# Substitutions in a minibinder against a short-chain dehydrogenase/reductase

The target is a short-chain type dehydrogenase/reductase from Pentapetalae.

Target sequence: MVGGLKPGFGAYAASKAAVETMVKILAKELKGTAITANCVAPGPIATEMFFNGKTEEMVQKVIDESPLSRLGETKDVAPFVGFLATDASEWINGQVIRVNGGYC

Starting binder sequence: HHHAHMGEIIFLQARANEELRAAAVRAADEGDEEEAARVSRRLRRNIQFVLKFDLSESEKDEFVDEAFDAIVEYYQRRRQ

All structures and binding outcomes here are computational predictions, not measurements.

## Step 1: Phe11Tyr + Tyr75His

In the binder's first strand, Phe11 grazes target Asn38 and Cys39, while Tyr75 in its third helix rests on target Thr86 and hydrogen-bonds to the Asp87 backbone. The predicted effect is negative, and the start remains the running best. No reliable pose emerges, though histidine may be too short to keep the tyrosine's bond.

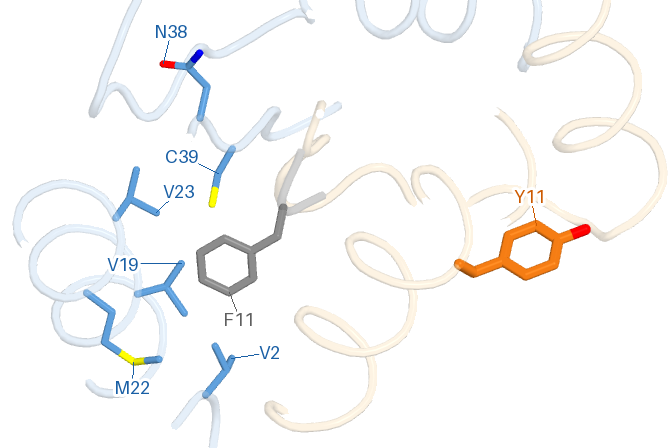
Phe11Tyr laid onto the earlier pose, with the old side chain gray, the new one orange and target residues, including Asn38 and Cys39, blue. These views use one predicted model apiece and draw its polar contacts as dashes; the text follows the consensus of the predictions, so the two can differ.

## Step 2: Ile10Leu + Ala67Lys + Ala70Ile

Binder Ile10 lightly touches target Asn38 and Cys39, and the two third-helix alanines sit against target Ala78 and Pro79. Predicted affinity decreases sharply. The variant cannot be placed with confidence, possibly because larger side chains crowd these closely apposed helices.

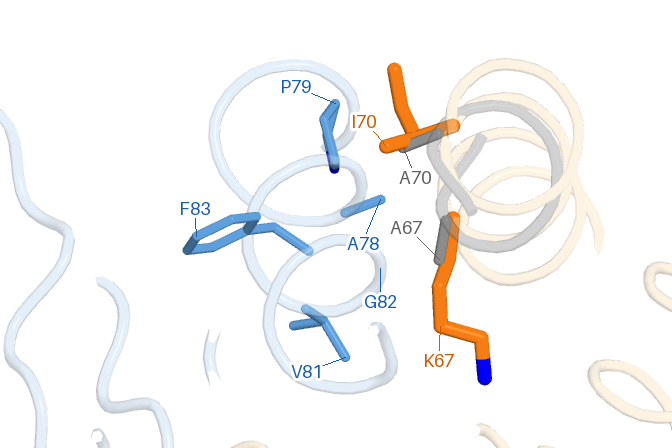
Ala67Lys and Ala70Ile beside target Ala78, Pro79 and Gly82.

## Step 3: Gln13Thr + Ile47Val + Ile71Arg

On the binder's strands, Gln13 skims target Ile35 and Thr36, and Ile47 skims target Ala85. Its helical Ile71 packs against target Gly82 and Ala85. This variant is a poorer predicted binder. It has no dependable pose, but burying arginine's charge in a nonpolar contact is a plausible cost.

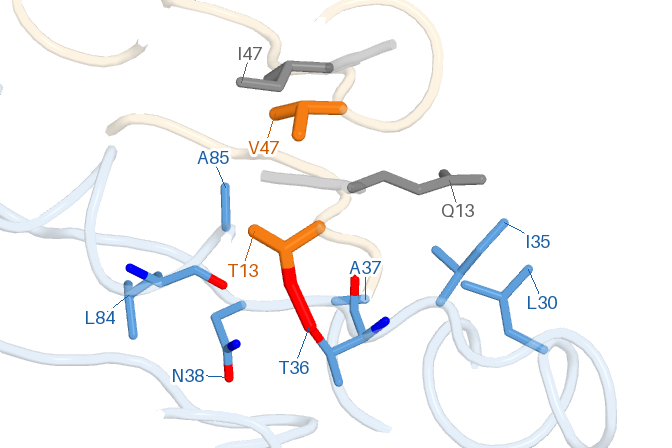
Gln13Thr and Ile47Val with target Ile35, Thr36 and Ala85.

## Step 4: Glu8Ser + Ile9Phe + Glu59Leu

Binder Glu8 and Ile9 lie loosely along target residues Cys39 to Pro42. In the third helix, Glu59 touches target Thr47 and bonds to the Glu48 backbone, despite their like charges. The substitutions are predicted to destabilize the complex. Phe9 reaches target Val19 and Cys39, and Leu59 moves to target Thr74. The lost hydrogen bond, and lost packing by binder Leu55 and Ala67, may outweigh these gains.

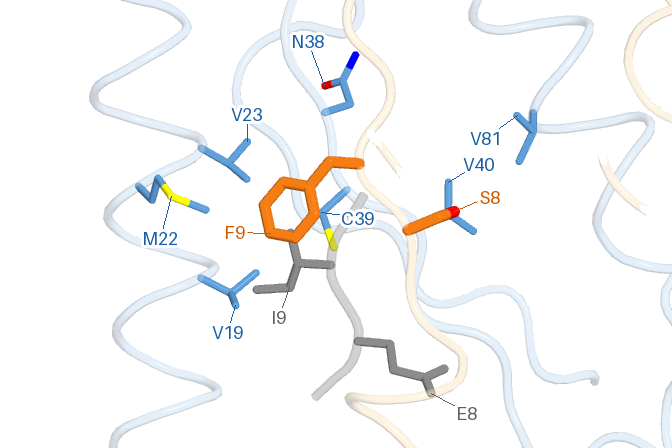
Glu8Ser and Ile9Phe near target Val19, Cys39 and Val40, with the old binder laid onto the new pose.

## Step 5: Arg15Phe + Phe63Trp + Tyr74Leu

The binder's loop residue Arg15 brushes target Ile35. In its third helix, Phe63 covers target Thr74, Val77, Ala78 and Val81, while Tyr74 contacts target Thr86 and Ala88 and hydrogen-bonds to Asp87. Predicted affinity decreases. Without a trustworthy pose, an oversized tryptophan and the missing tyrosine hydroxyl are only candidate causes.

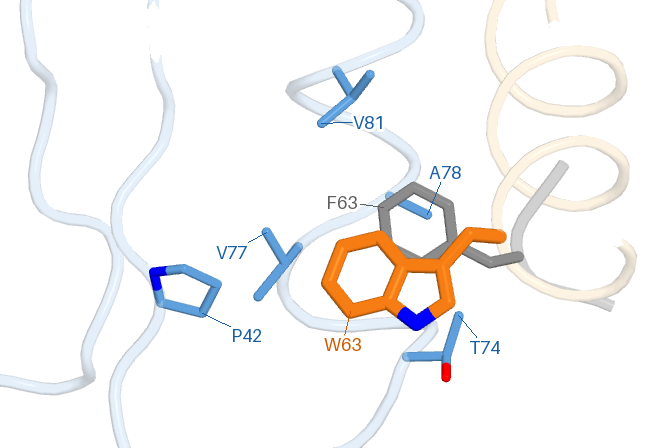
Phe63Trp among target Thr74, Val77, Ala78 and Val81.

## Step 6: Gln13Gly + Glu35Leu

Binder Gln13 has only marginal contact with target Ile35 and Thr36, and Glu35 in the binder's second helix has no lasting partner. The predicted effect is positive, and this variant becomes the running best. The pose shifts, Gly13 forms a backbone hydrogen bond with target Asn38, and binder Ile10 and Phe11 settle on target Cys39 and Val40. Glycine probably lets the strands approach more closely, since Leu35 stays out of contact, but neither substitution is tested alone.

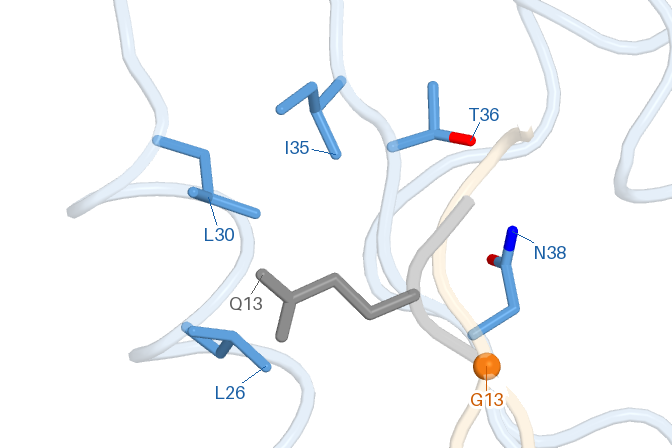
Gln13Gly beside target Ile35, Thr36 and Asn38.

## Step 7: Glu59Phe + Phe63Leu

Binder Glu59 holds target Thr47 and the Glu48 backbone, and Phe63 spans the target helix from Thr74 to Val81. The pair yields a poorer predicted binder. Phe59 finds target Ile45 and Thr74 but cannot supply the hydrogen bond, and Leu63 falls short of target Val81. Either loss could be responsible.

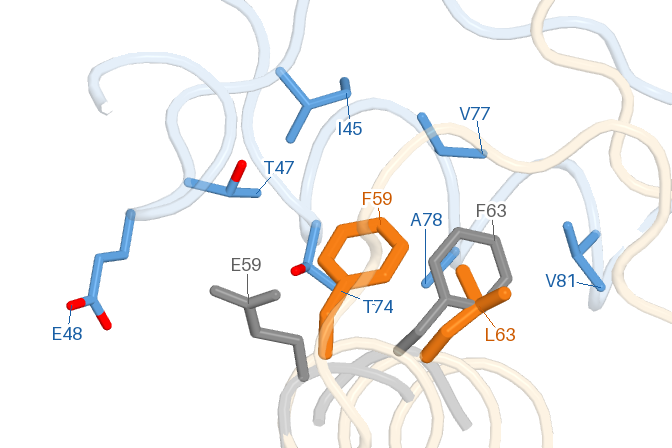
Glu59Phe and Phe63Leu with target Ile45, Glu48, Thr74 and Val81.

## Step 8: Phe63Val

This substitution changes only the binder ring lying across target Thr74, Val77, Ala78 and Val81. It is predicted to destabilize the complex greatly. Val63 misses both target valines, the pose shifts, and binder Ile9, Phe11 and Arg15 lose packing. The ring's reach into this hydrophobic patch appears to position the whole binder.

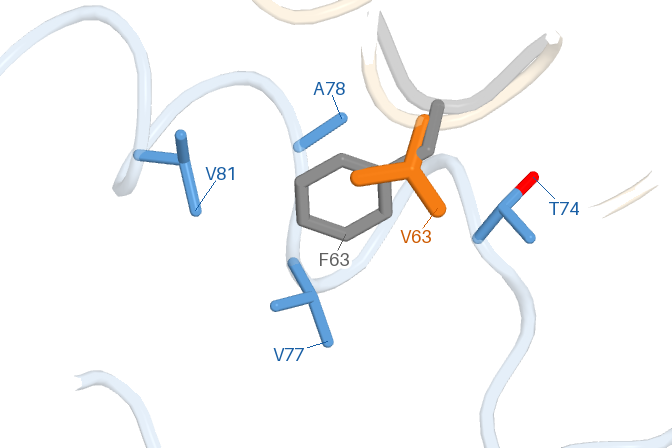
Phe63Val facing target Thr74, Val77, Ala78 and Val81.

## Step 9: Ala67Ile + Ala70Arg

In the running best, Ala67 just reaches target Ala78 and Gly82, and Ala70 rests on target Pro79. The predicted effect is negative. Ile67 contacts target Ala78 and Val81, and Arg70 keeps the proline, but the pose shifts and the first strand loses packing. Extra bulk here may lever the binder out of position.

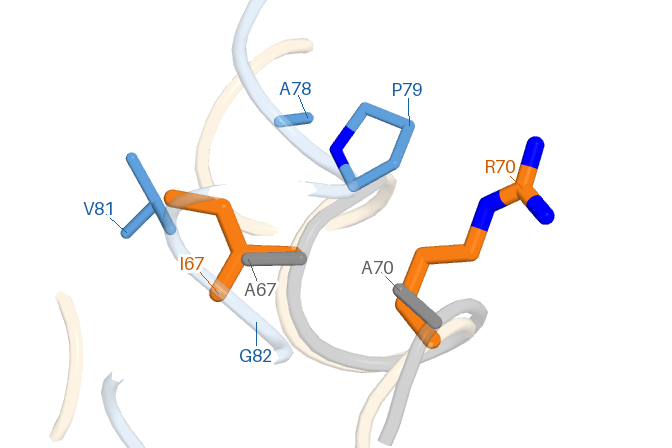
Ala67Ile and Ala70Arg against target Ala78, Pro79 and Val81.

## Step 10: Glu8Trp + Glu66Gln + Ile71Leu

Binder Glu8 hydrogen-bonds to target Tyr12 and forms a salt bridge with Lys16. In the third helix, Glu66 bonds to target Thr74 and the Lys75 backbone, and Ile71 meets target Gly82 and Ala85. Predicted affinity increases, and all three substitutions are carried forward.

Trp8 lies against target Lys16, Val19 and Cys39, and in a shifted pose binder Ile9 and Phe11 pair their backbones with target Val40 and Asn38. Gln66 preserves the glutamate's contacts, and Leu71 retains target Ala85. Tryptophan's broad nonpolar face and the added strand pairing are the likeliest contributors, although no substitution is isolated.

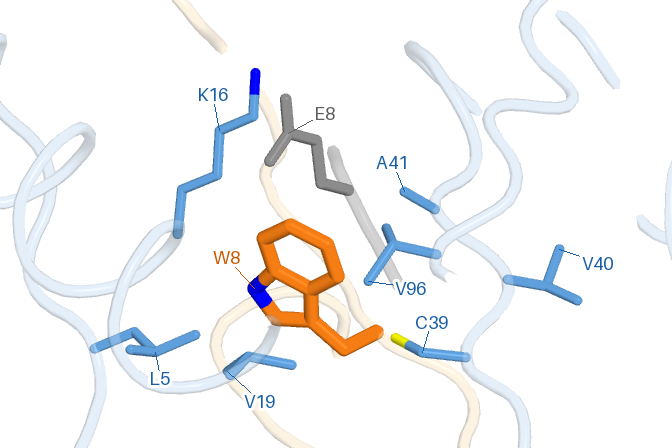
Glu8Trp near target Lys16, Val19 and Cys39, with the old binder laid onto the new pose.

## Step 11: Leu12Pro + Ala70Met

Leu12 in the binder's first strand packs against target Leu26 and Ala37, and Ala70 against target Pro79. The result is a poorer predicted binder. Met70 adds target Gly82, but Pro12 merely grazes target Ile35. Proline gives up the leucine's packing and probably distorts the strand.

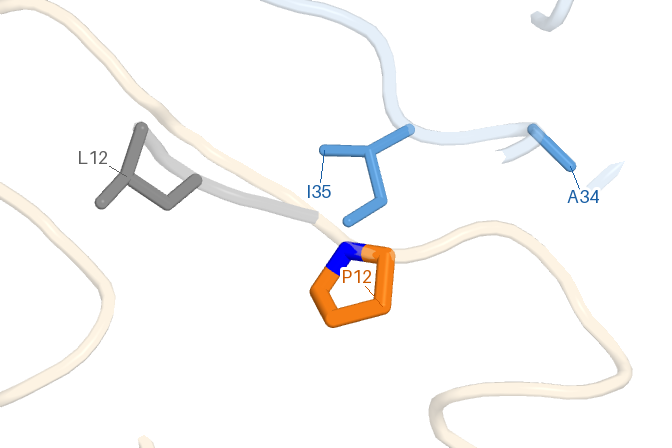
Leu12Pro near target Ala34 and Ile35, with the old binder laid onto the new pose.

## Step 12: Leu55Arg + Glu62Asp + Ala67Leu

The binder's loop residue Leu55 leans on target Thr47. In its third helix, Glu62 skims target Thr74 and Ala67 abuts target Ala78. The predicted effect is strongly negative. No reliable pose is available, and although crowding at position 67 would agree with steps 2 and 9, the arginine could also contribute.

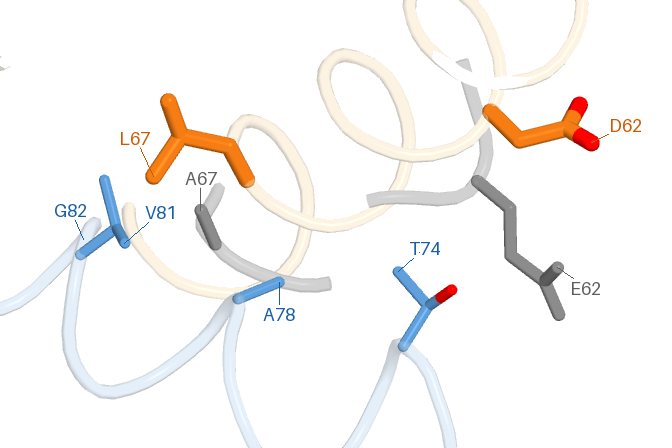
Glu62Asp and Ala67Leu with target Thr74, Ala78 and Val81.

## Step 13: Trp8Ile + Phe63Tyr

Binder Trp8 covers target Lys16, Val19 and Cys39, and Phe63 occupies the target patch from Thr74 to Val81. Predicted affinity decreases markedly. Ile8 keeps the same partners with a smaller surface, Tyr63 loses target Val81, and binder Arg15 loses its backbone bond to target Ala34. Reduced burial at position 8 or a hydroxyl in a nonpolar site could each explain the decline.

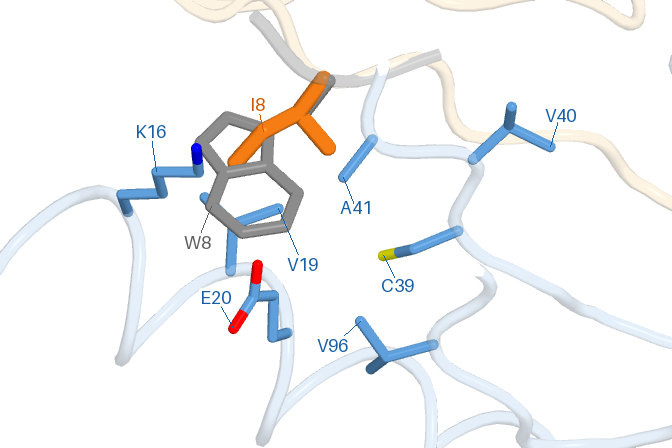
Trp8Ile beside target Lys16, Val19 and Cys39.

## Step 14: Ala14Gly

Ala14, in the loop just after the binder's first strand, touches target Ile35. Removing its methyl group is predicted to stabilize the complex greatly, and the variant becomes the running best. The Gly14 backbone hydrogen-bonds to target Thr36, and that of binder Arg15 to target Glu90. Binder Leu12 takes over target Ile35, while Met6 gains target Ile45. Glycine likely permits a backbone conformation that alanine disfavors.

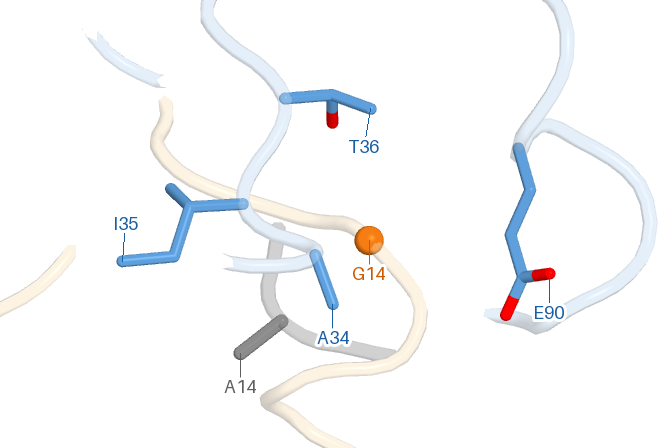
Ala14Gly with target Ile35, Thr36 and Glu90.

## Step 15: Arg15Asn

Binder Arg15 bonds through its backbone to target Ala34 and Glu90. With asparagine, predicted affinity decreases. Asn15 keeps the bond to target Ala34 and packs there, but the Glu90 bond disappears, as does one from binder Arg21 to target Thr86. Arginine may help hold the loop near the acidic residue.

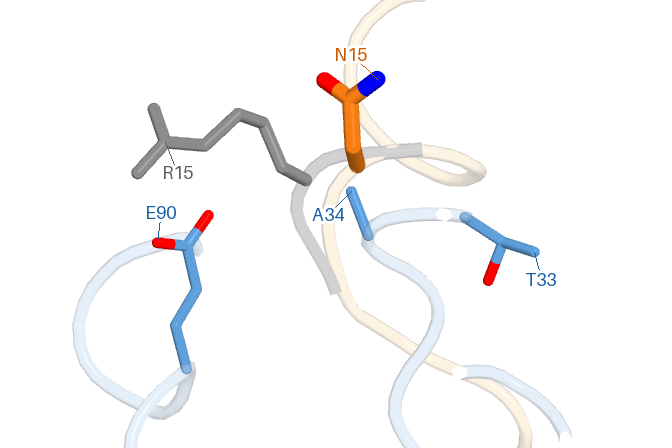
Arg15Asn near target Thr33, Ala34 and Glu90.

## Step 16: Phe11Tyr + Leu43Gln + Phe53Ala

Binder Phe11 now pairs with target Asn38 and sets its ring against Val81, Leu84 and Ala85. Leu43 in the second helix brushes target Ala85, and the loop residue Phe53 covers target Pro42. This is a far poorer predicted binder. Tyr11 and Gln43 keep their predecessors' contacts, whereas Ala53 makes none that persist. Both the uncovered proline and the added polarity near a hydrophobic surface may matter.

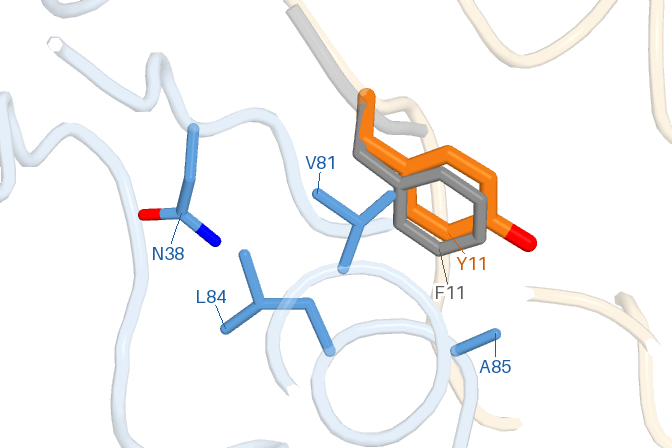
Phe11Tyr against target Asn38, Val81, Leu84 and Ala85.

## Step 17: Phe11Val

Here Phe11, which links target Asn38 with Val81, Leu84 and Ala85, changes alone. The predicted effect is negative. Val11 retains these partners, but binder Arg15 and Arg21 lose hydrogen bonds to target Glu90, Ala85 and Thr86. The smaller side chain seems to let the neighboring loop rearrange, at a cost that new backbone bonds from binder Gly14 do not repay.

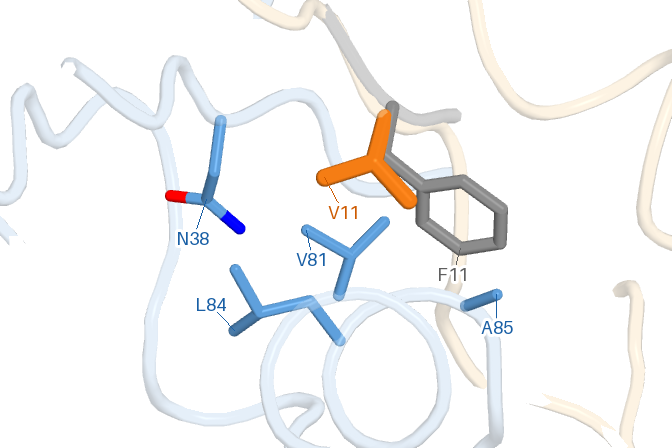
Phe11Val with target Asn38, Val81, Leu84 and Ala85.

## Step 18: Gln66Tyr + Leu71Phe

Binder Gln66 hydrogen-bonds to target Thr74 and the Lys75 backbone, and Leu71 rests on target Ala85 and Thr86. The two aromatic replacements are predicted to destabilize the complex substantially. Tyr66 only packs against target Lys75, Phe71 keeps the leucine's partners, and binder Arg15 and Arg21 again lose bonds. The missing polar anchor at position 66, bulk at 71, or both may be at fault.

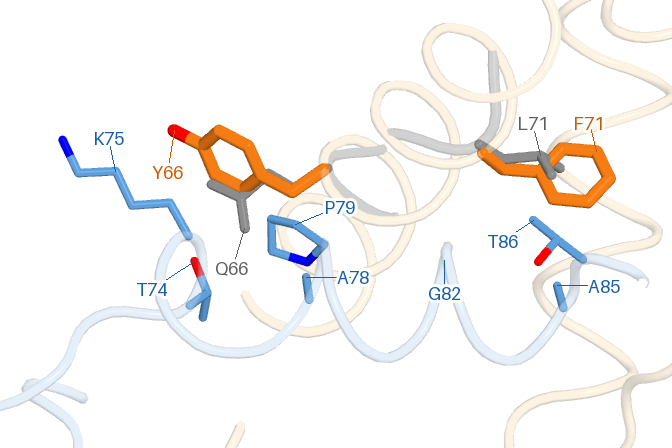
Gln66Tyr and Leu71Phe along target Thr74, Lys75, Ala85 and Thr86.

## Step 19: His2Arg + His5Ala + Phe11Val

Near the binder's N-terminus, His2 has no stable contact and His5 grazes target Tyr12, while Phe11 sits against target Val81, Leu84 and Ala85. Predicted affinity decreases. Neither Arg2 nor Ala5 engages the target, and the contacts rearrange much as in step 17, which points to the valine.

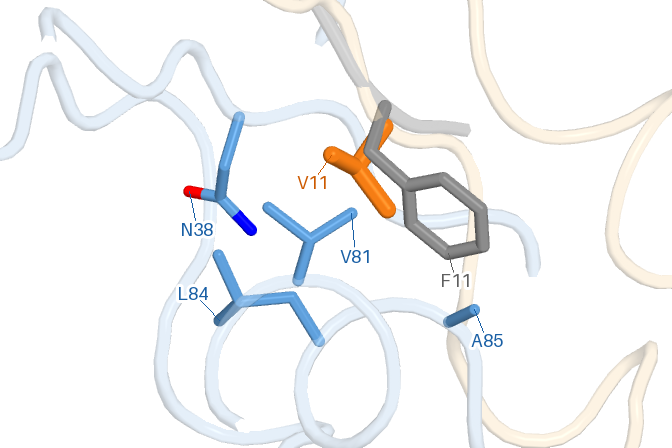
Phe11Val beside target Asn38, Val81, Leu84 and Ala85.

## Glu8Trp + Gln13Gly + Ala14Gly + Glu35Leu + Glu66Gln + Ile71Leu

The design from step 14 is the best overall, and a far better predicted binder than the start.

Final binder sequence: HHHAHMGWIIFLGGRANEELRAAAVRAADEGDEELAARVSRRLRRNIQFVLKFDLSESEKDEFVDQAFDALVEYYQRRRQ

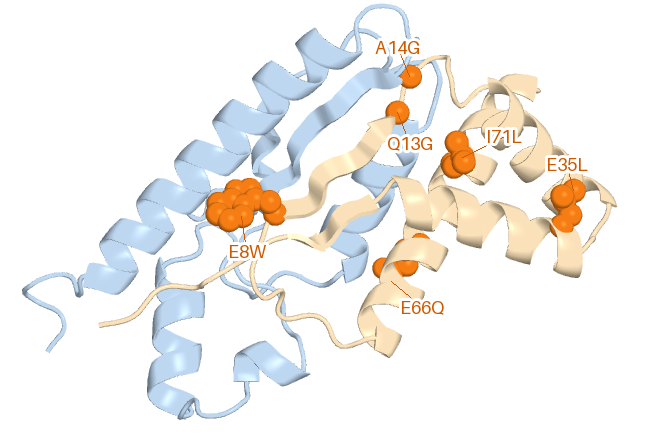
The whole final complex, with the target pale blue, the binder pale orange and side chains that differ from the start as orange spheres.

The predictions favor a binder that pairs a strand with target Thr36 to Val40 and lays a helix along target Thr74 to Ala85. On the binder's strand, they favor large nonpolar side chains at Trp8, Phe11 and Leu12, followed by glycines at 13 and 14 that appear to free the backbone for hydrogen bonding. Binder Arg15 and Arg21 secure the region around target Glu90.

On the binder's helix, the predictions favor phenylalanine at 63, small residues at 67 and 70, an aliphatic residue at 71, and hydrogen-bonding side chains at 59, 66, 74 and 75. The clearest things to avoid are valine at 63 or 11 and asparagine at 15, each tested alone. Combined substitutions also argue, less directly, against bulk at 67, proline in the strand, and added polarity at the hydrophobic contacts.